Side-chain substitutions in a minibinder against a YCII-related protein

The target was a YCII-related domain-containing protein from Alphaproteobacteria. Its site was a helical stretch from aspartate to aspartate, where acidic side chains flanked small hydrophobic ones, together with a loop arginine. The binder was an 83-residue minibinder. All structures and binding outcomes were computed, and none was measured.

Target sequence: MTDTSATTSATKAGLGEREPQYLCVCISNEVKPAPKIARSRDEVHAEHVAFLQDLFDRGILFGSGPKVEASGERHGGAVYIMQGVTLAEAKEIAAKEPNIREGLRDVTVHPWRRMWFGG

Starting binder sequence: SDDERIERIVRKLAKGEGSESDVNIAVGVAIILNEKVLKEKGRKLSDDEIVEAFKEAKKLAGDWEELYVLFYQIVVRRYVLGQ

Co-folded model of the target and the binder:
């Protein structure tokens, strides 16, 4: 019996990233100063709505919403929380978000293990 | 074109309300939904379907962002998924 706990655990945990306790938190901020783009900002936003709804319908979107200031006013960025995907998949999905693809927003993608959460 | 038809309906439904940007986004959402219904069901969204879904979303929404998100959700649920 080969007892190398660290090696065995890493090998057996190859699918751990898709398990319910593992999420990918995408933090997106508006790029400032705002770049000029050839497309209408409103058209990009309509595509953003469709993009998020598609992720929701596929069960990938655990939650999302705009970031707000302490006043409750919108900050101009968003948080997207993905489930059932690997970190690599989450990065690929996030890169296809219309605002990010157009360079209007950036994104950082963070693996997150939920331990305390509300219902 | 269908885009012109959809834009005319949505702008009429929004008359006197929302910013120009809010209405433009709602028009864009409606155009995308028509393309989705065509792709998934082989038909266009009818004028009545657009009106019905938009009015329902408007009753439920607290602001324009909620409105066009709910509008999208209602159209998909009823006219793409058949629920």
């Amino acid at each position: 019996m080969t007892d190398t706990s660290a090696t065995t655990s890493a090998t057996k945990a190859g699918l751990g990233e898709r398990e319910p306790q593992y999420l990918c938190v995408c933090i997106s901020n508006e790029v400032k100063p705002a770049p000029k783009i050839a497309r209408s900002r409103d058209e990009v936003h309509a595509e953003h709505v469709a993009f998020l709804q598609d992720l929701f319908d596929r069960g990938i979107l655990f939650g999302s919403g705009p970031k707000v200031e302490a006043s409750g006013e919108r900050h101009g960025g968003a948080v997207y929380i993905m489930q059932g995907v690997t970190l690599a998949e989450a990065k690929e999905i996030a890169a296809k978000e219309p605002n990010i693809r157009e360079g209007l927003r950036d994104v950082t993608v963070h693996p997150w293990r939920r331990m305390w959460f509300g219902g | 074109s269908d885009d012109e038809r959809i834009e005319r309906i949505v702008r009429k439904l929004a008359k006197g309300e929302g910013s120009e940007s809010d209405v433009n986004i709602a028009v864009g959402v409606a155009i995308i939904l028509n393309e989705k219904v065509l792709k998934e069901k082989g038909r266009k969204l009818s004028d009545d379907e657009i009106v019905e879904a938009f009015k329902e979303a408007k009753k439920l929404a607290g602001d324009w962002e909620e409105l066009y998100v709910l509008f999208y959700q209602i159209v998909v649920r009823r006219y793409v998924l058949g629920q």

In the starting model, binder helix 2 presented Ser21, Asn24, Ile25, Val29 and Ile32 to the target surface between Asp42 and Ala50. Helix 4 presented Glu65, Tyr68, Tyr72 and Gln73 to target His45, Val49, Ala50, Gln53 and Arg74. Each mutant was made from the best design so far and compared with it, and all substitutions were in the binder.

The Ser21Gln, Gly28Ser, Tyr68Phe mutant was predicted to be a much weaker binder than the starting design. Ser21 had hydrogen-bonded to target Asp42, Gly28 had grazed target Ala46, and Tyr68 had hydrogen-bonded to target His45 while packing against it and Val49. Phenylalanine lacks the hydroxyl for that bond, but no reliable complex emerged to show which change mattered.

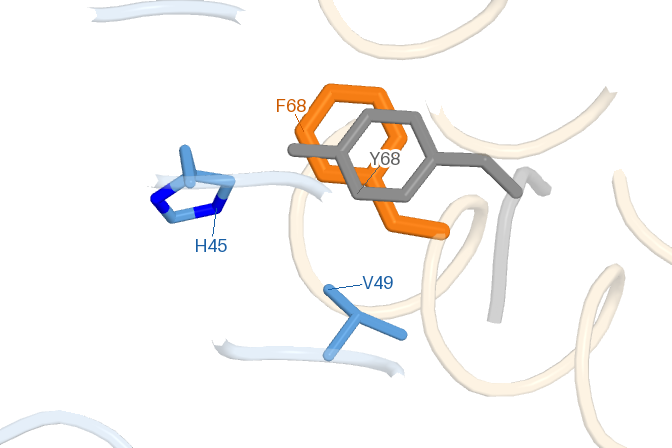
Tyr68Phe beside target His45 and Val49, with the old side chain gray, the new one orange and target residues blue. These views use one predicted model apiece and draw its polar contacts as dashes; the discussion ignores those that don't recur across predictions.

With Val29Trp and Tyr72Met, predicted binding weakened sharply. Val29 had rested on target Ala46 and Val49, and Tyr72 on target Ala50 and Gln53. The mutant could not be placed with confidence; tryptophan may have been too bulky, or methionine a poor replacement for a flat ring.

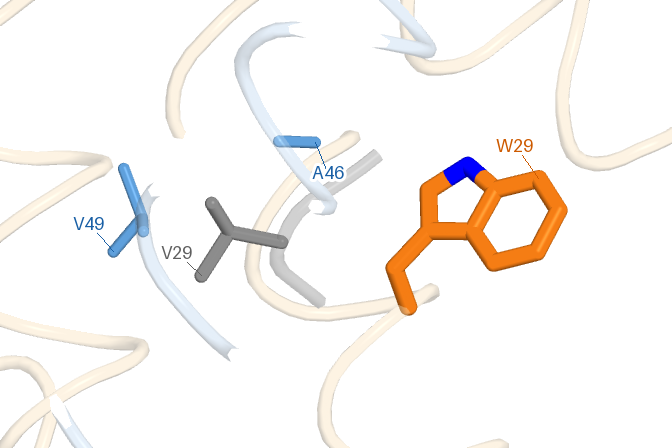
Val29Trp, overlaid on the earlier pose, with target Ala46 and Val49.

Under Ser21Lys, Gly28Arg and Tyr72Trp, interaction was expected to be strongly disfavoured. Positive charges might seem suited to this acidic helix, but all three side chains grew, including the serine that had bonded to target Asp42. Crowding was plausible, although the binding geometry remained uncertain.

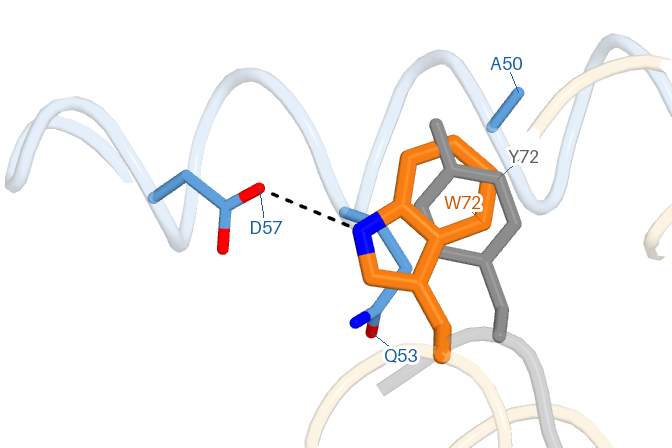
Tyr72Trp with target Ala50, Gln53 and Asp57.

The Ile25Thr, Gly28Ala, Ser46Thr mutant was predicted to be a stronger binder, and became the best design so far. Thr25 kept the packing on target His45 and Ala46 but gave up that on Asp42. Ala28 packed on target Glu43, and binder Thr46, in a loop, made no lasting contact. Target His45 exchanged its hydrogen bond from Tyr68 for one from Glu65, while Val29 lost target Val49 and Ile32 lost target Ala50. Alanine's greater helix propensity may have helped, though its contribution was not isolated.

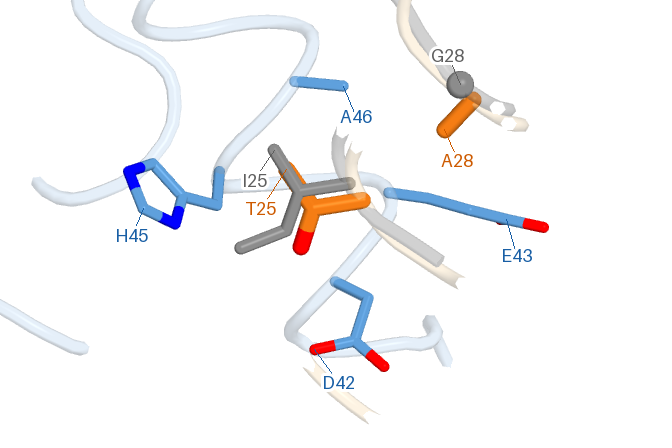
Ile25Thr and Gly28Ala with target Asp42, Glu43, His45 and Ala46.

With Ile32Phe and Tyr68Ala, modelled binding fell steeply. Ile32 had lain against target Ala46 and Glu47, and Tyr68 against target His45 and Val49. No dependable arrangement was found, perhaps because a rigid ring was added to one helix while the other lost a broad packing surface.

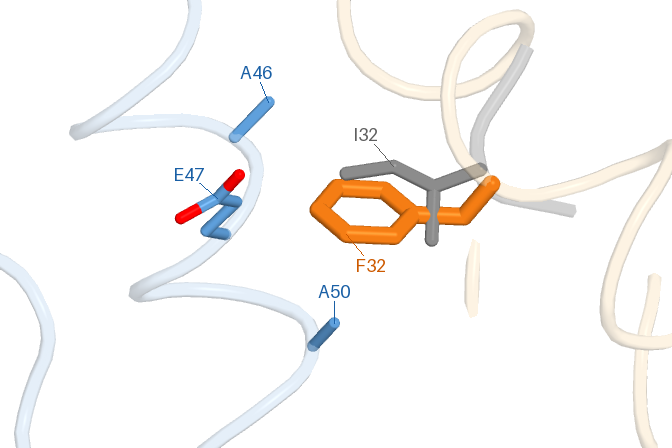
Ile32Phe, superimposed on the earlier pose, with target Ala46, Glu47 and Ala50.

Val69Pro, Tyr72Met and Gln73Ile were predicted to disfavour interaction heavily, and gave no credible complex. Val69 had only brushed target Val49 and Gln53, but proline there could have distorted helix 4. The other changes removed the ring over target Ala50 and the amide that hydrogen-bonded to target Gln53.

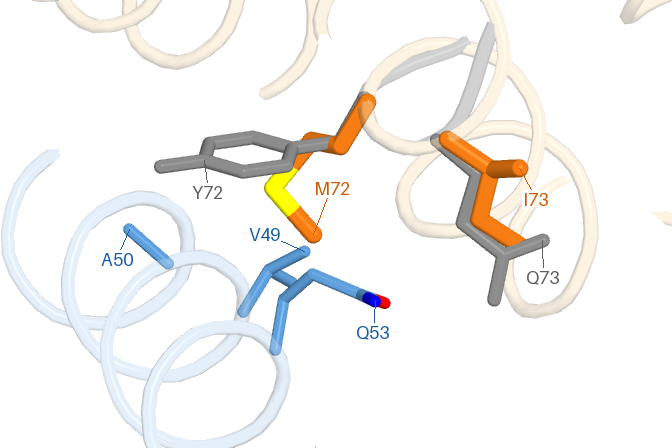
Gln73Ile and Tyr72Met, overlaid on the earlier pose, with target Val49, Ala50 and Gln53.

The Thr25Val, Ile32His, Tyr68Phe mutant was a far weaker binder by prediction, and its placement was unresolved. Valine and phenylalanine roughly preserved the shapes that had packed around target His45, although each lacked a hydroxyl. Histidine put a polar ring where isoleucine had covered target Ala46 and Glu47, a possible mismatch.

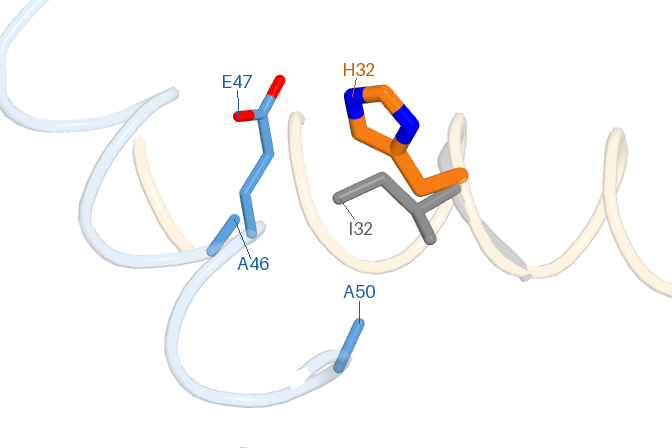
Ile32His, superimposed on the earlier pose, with target Ala46, Glu47 and Ala50.

With Val69Ala, Tyr72Leu and Val76Ile, computed binding weakened greatly. The valines had been peripheral, Val69 near target Val49 and Gln53 and Val76 near target Asp57. Losing the Tyr72 ring from target Ala50 and Gln53 was therefore a reasonable suspect, but no trustworthy model was available to confirm it.

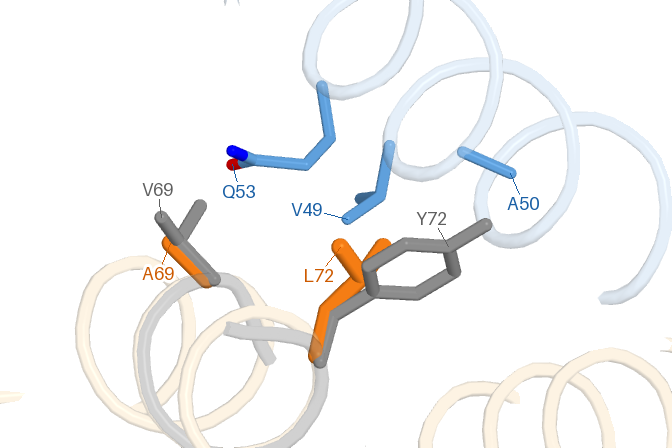
Tyr72Leu and Val69Ala, overlaid on the earlier pose, with target Val49, Ala50 and Gln53.

Under Val10Ile, Ile31Lys and Leu81Lys, interaction was predicted to be favoured, and all three were carried forward. None of the original residues had touched the target consistently, and afterwards only Lys81, in a loop, grazed target Asp57. Contacts thus explained little. The lysines may have complemented the acidic site at a distance, or suited exposed positions better than hydrophobic residues.

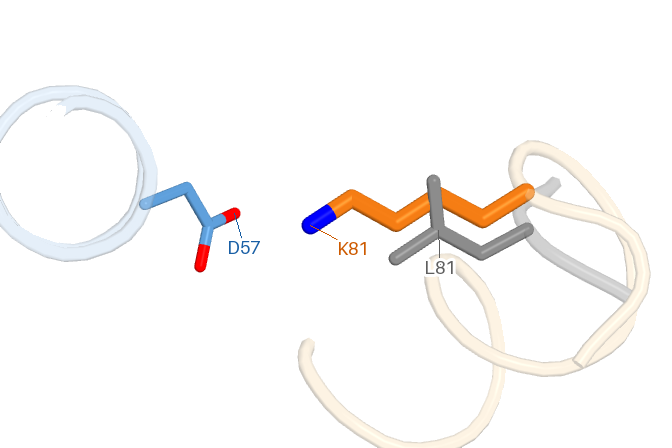
Leu81Lys with target Asp57.

The Val29Leu, Leu38Glu mutant was predicted to bind more strongly, and took over as the best design so far. Val29 had been packing on target Ala46, whereas the longer leucine reached target Val49, a natural hydrophobic partner. Position 38, also in helix 2, had no persistent contact before or after. The new packing offered the more direct explanation, although the two changes were not separated.

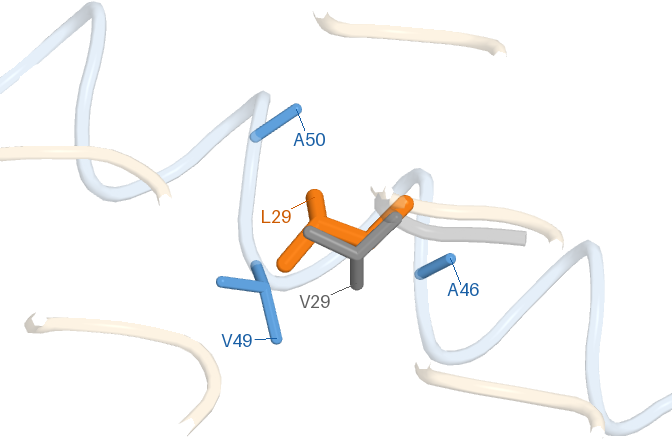
Val29Leu with target Ala46, Val49 and Ala50.

With Leu29Phe, Ile32Glu and Glu65Tyr, predicted binding dropped markedly, and no convincing complex formed. Phenylalanine enlarged the residue facing target Val49, and glutamate brought a negative charge to the position beside target Glu47. Tyrosine replaced the carboxylate that had hydrogen-bonded to target His45 and formed a salt bridge with target Arg74.

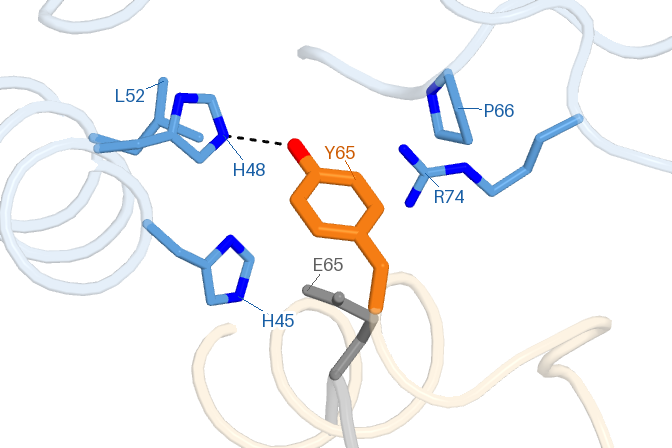
Glu65Tyr with target His45, His48, Leu52, Pro66 and Arg74.

Glu65Asp, Tyr68Glu and Val76Asn were expected to disfavour interaction strongly. The shorter Asp65 kept the salt bridge to target Arg74 but lost the bond to target His45. Glu68 bonded to that histidine instead, abandoning target Val49, and Asn76 bonded to target Asp57. Leu29, Tyr72 and Lys81 also gained packing. These additions evidently did not compensate, perhaps because a charged residue had replaced hydrophobic cover.

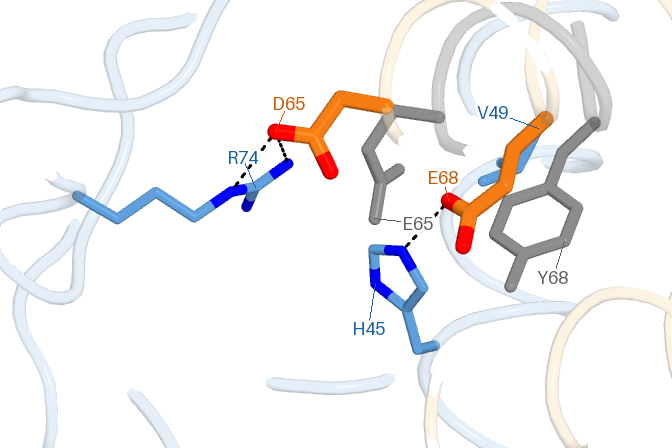
Glu65Asp and Tyr68Glu with target His45, Val49 and Arg74.

The Glu65Tyr, Tyr68Ser mutant was modelled as a much weaker binder. Tyr65 packed against target His45, Pro66 and Arg74, but made neither of the glutamate's polar bonds, and Ser68 scarcely reached target Val49. Leu29 gained target Ala46, and Lys81 formed a salt bridge with target Asp57. A ring at 65 apparently could not make up for the lost charge and the lost ring at 68.

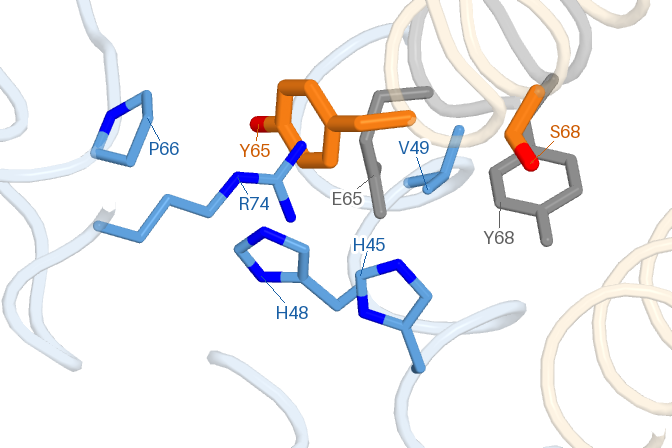
Glu65Tyr and Tyr68Ser with target His45, His48, Val49, Pro66 and Arg74.

With Ser21Leu, Ala28Val and Gln73Pro, expected binding declined severely, leaving no well-defined complex. The side chains that had hydrogen-bonded to target Asp42 and Gln53 were both gone. Valine also added branching against target Glu43, and proline may have disrupted helix 4.

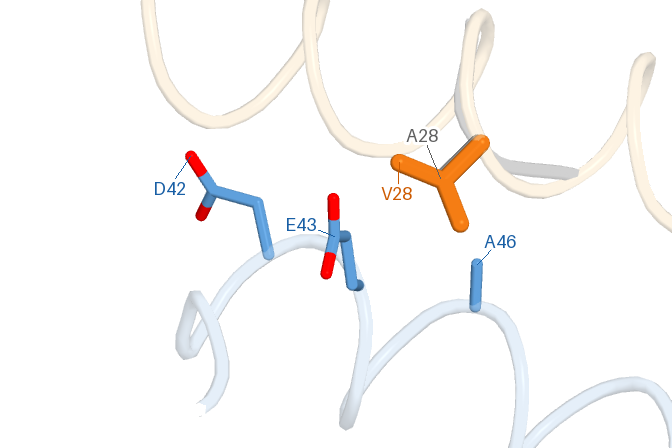
Ala28Val, superimposed on the earlier pose, with target Asp42, Glu43 and Ala46.

Under Glu65Lys and Val69Ala, predicted interaction was greatly disfavoured. Lysine reversed the charge that had paired with target Arg74, while alanine trimmed a marginal contact with target Val49 and Gln53. Repulsion seemed the likelier cause, although the mutant had no reliable orientation and Val69Ala was never tested alone.

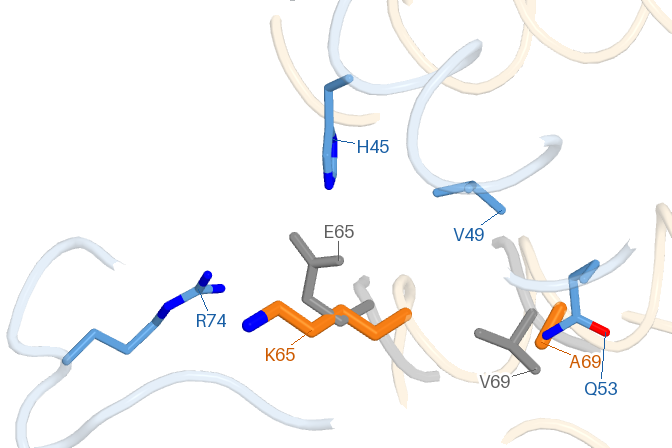
Glu65Lys and Val69Ala with target His45, Val49, Gln53 and Arg74.

The Ala28Leu, Ile32Met mutant was predicted to be a far weaker binder. Leu28 spread from target Glu43 onto Asp42 and Ala46, while Met32 kept target Ala46 but lost Glu47. Tyr68 left target Val49 to pack on and hydrogen-bond with His45, and Leu29 gained target Ala46. The larger residue at 28 may have shifted the helices out of their preferred fit.

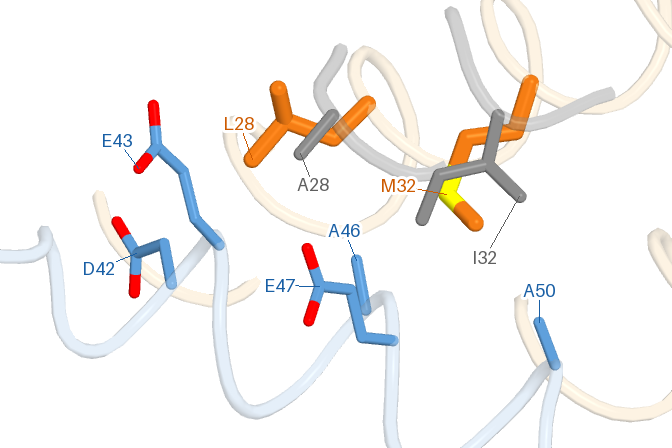
Ala28Leu and Ile32Met with target Asp42, Glu43, Ala46, Glu47 and Ala50.

With Leu29Tyr, Ile32Leu and Gln73Val, computed binding deteriorated sharply. Tyrosine brought a large ring to the position facing target Val49, leucine altered the branching against target Ala46 and Glu47, and valine could not hydrogen-bond to target Gln53. Without a dependable model, these effects could not be distinguished.

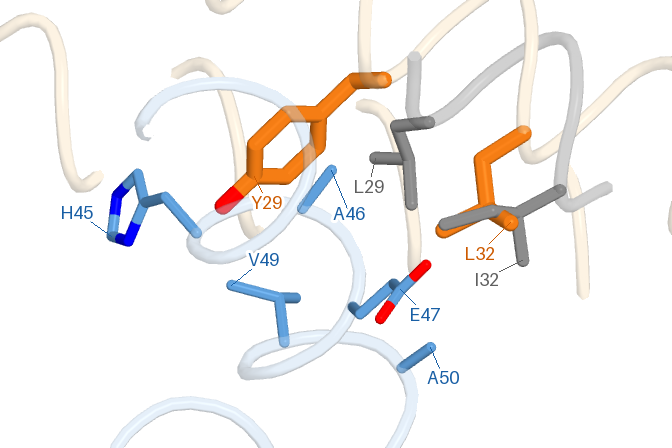
Leu29Tyr and Ile32Leu with target His45, Ala46, Glu47, Val49 and Ala50.

Ala28Asp and Tyr68Phe were predicted to disfavour interaction strongly. Asp28 still packed on target Glu43 and added a hydrogen bond to its backbone. Phe68 kept target Val49 and gained packing on His45, and Leu29 gained target Ala46. The added contacts did not explain the decline, which may have reflected a carboxylate placed beside target Asp42 and Glu43, or the missing tyrosine hydroxyl.

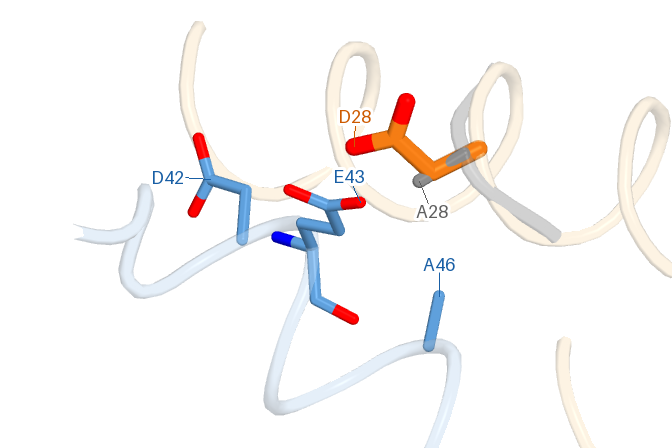
Ala28Asp with target Asp42, Glu43 and Ala46.

The Ala28Leu, Leu29Val, Thr46Ser mutant was expected to bind much more weakly. Leu28 pressed on target Asp42 as well as Glu43, Val29 retreated from target Val49 to Ala46, and Tyr68 gained packing on target His45. Binder position 46 stayed away from the interface. The result was consistent with a preference for a small residue at 28 and a longer aliphatic one at 29.

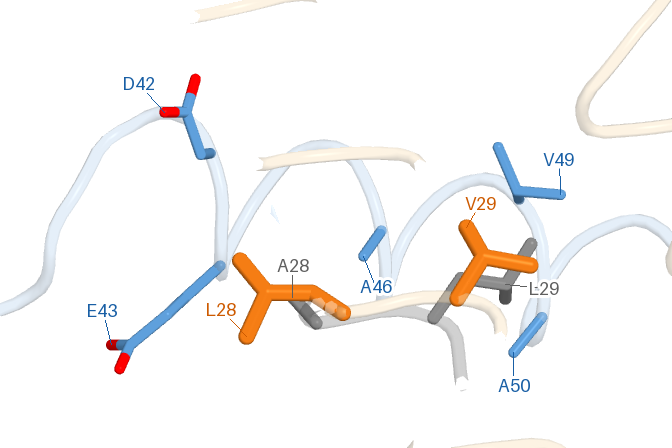
Ala28Leu and Leu29Val with target Asp42, Glu43, Ala46, Val49 and Ala50.

The best design overall was thus the one obtained with Val29Leu and Leu38Glu, which also carried Val10Ile, Ile25Thr, Gly28Ala, Ile31Lys, Ser46Thr and Leu81Lys. It was predicted to bind far better than the starting design, with a confidently modelled interface.

Final binder sequence: SDDERIERIIRKLAKGEGSESDVNTAVALAKILNEKVEKEKGRKLTDDEIVEAFKEAKKLAGDWEELYVLFYQIVVRRYVKGQ

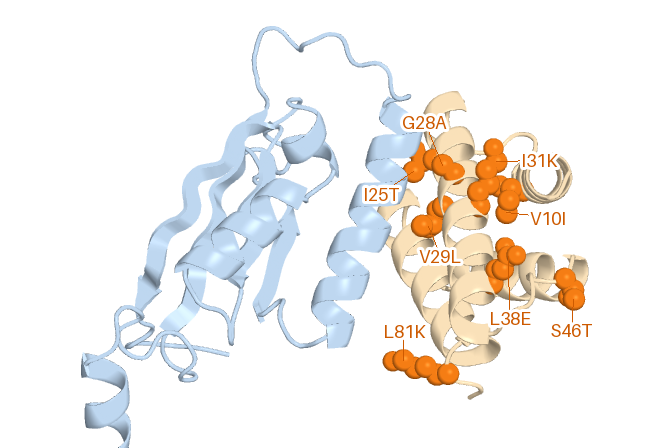
The final complex, with the target pale blue, the binder pale orange and side chains differing from the start as orange spheres.

The predictions favoured compact side chains along binder helix 2: Ser21 and Asn24 hydrogen-bonding to target Asp42, Thr25 against His45 and Ala46, Ala28 against Glu43, Leu29 against Val49, and Ile32 against Ala46 and Glu47. On helix 4 they favoured Glu65 bridging target His45 and Arg74, tyrosines at 68 and 72 covering target Val49, Ala50 and Gln53, and Gln73 hydrogen-bonding to Gln53. Lysines at the peripheral binder positions 31 and 81 accompanied a predicted gain.

Because substitutions always came in groups, the features to avoid remained inferences. They were anything larger than alanine at 28, aromatic rings at 29 or 32, acidic residues facing the target's acidic helix, proline in helix 4, and replacement of Ser21, Glu65, Gln73 or either tyrosine. Extra contacts did not ensure better predicted binding, and the models favoured a close fit that preserved these polar anchors.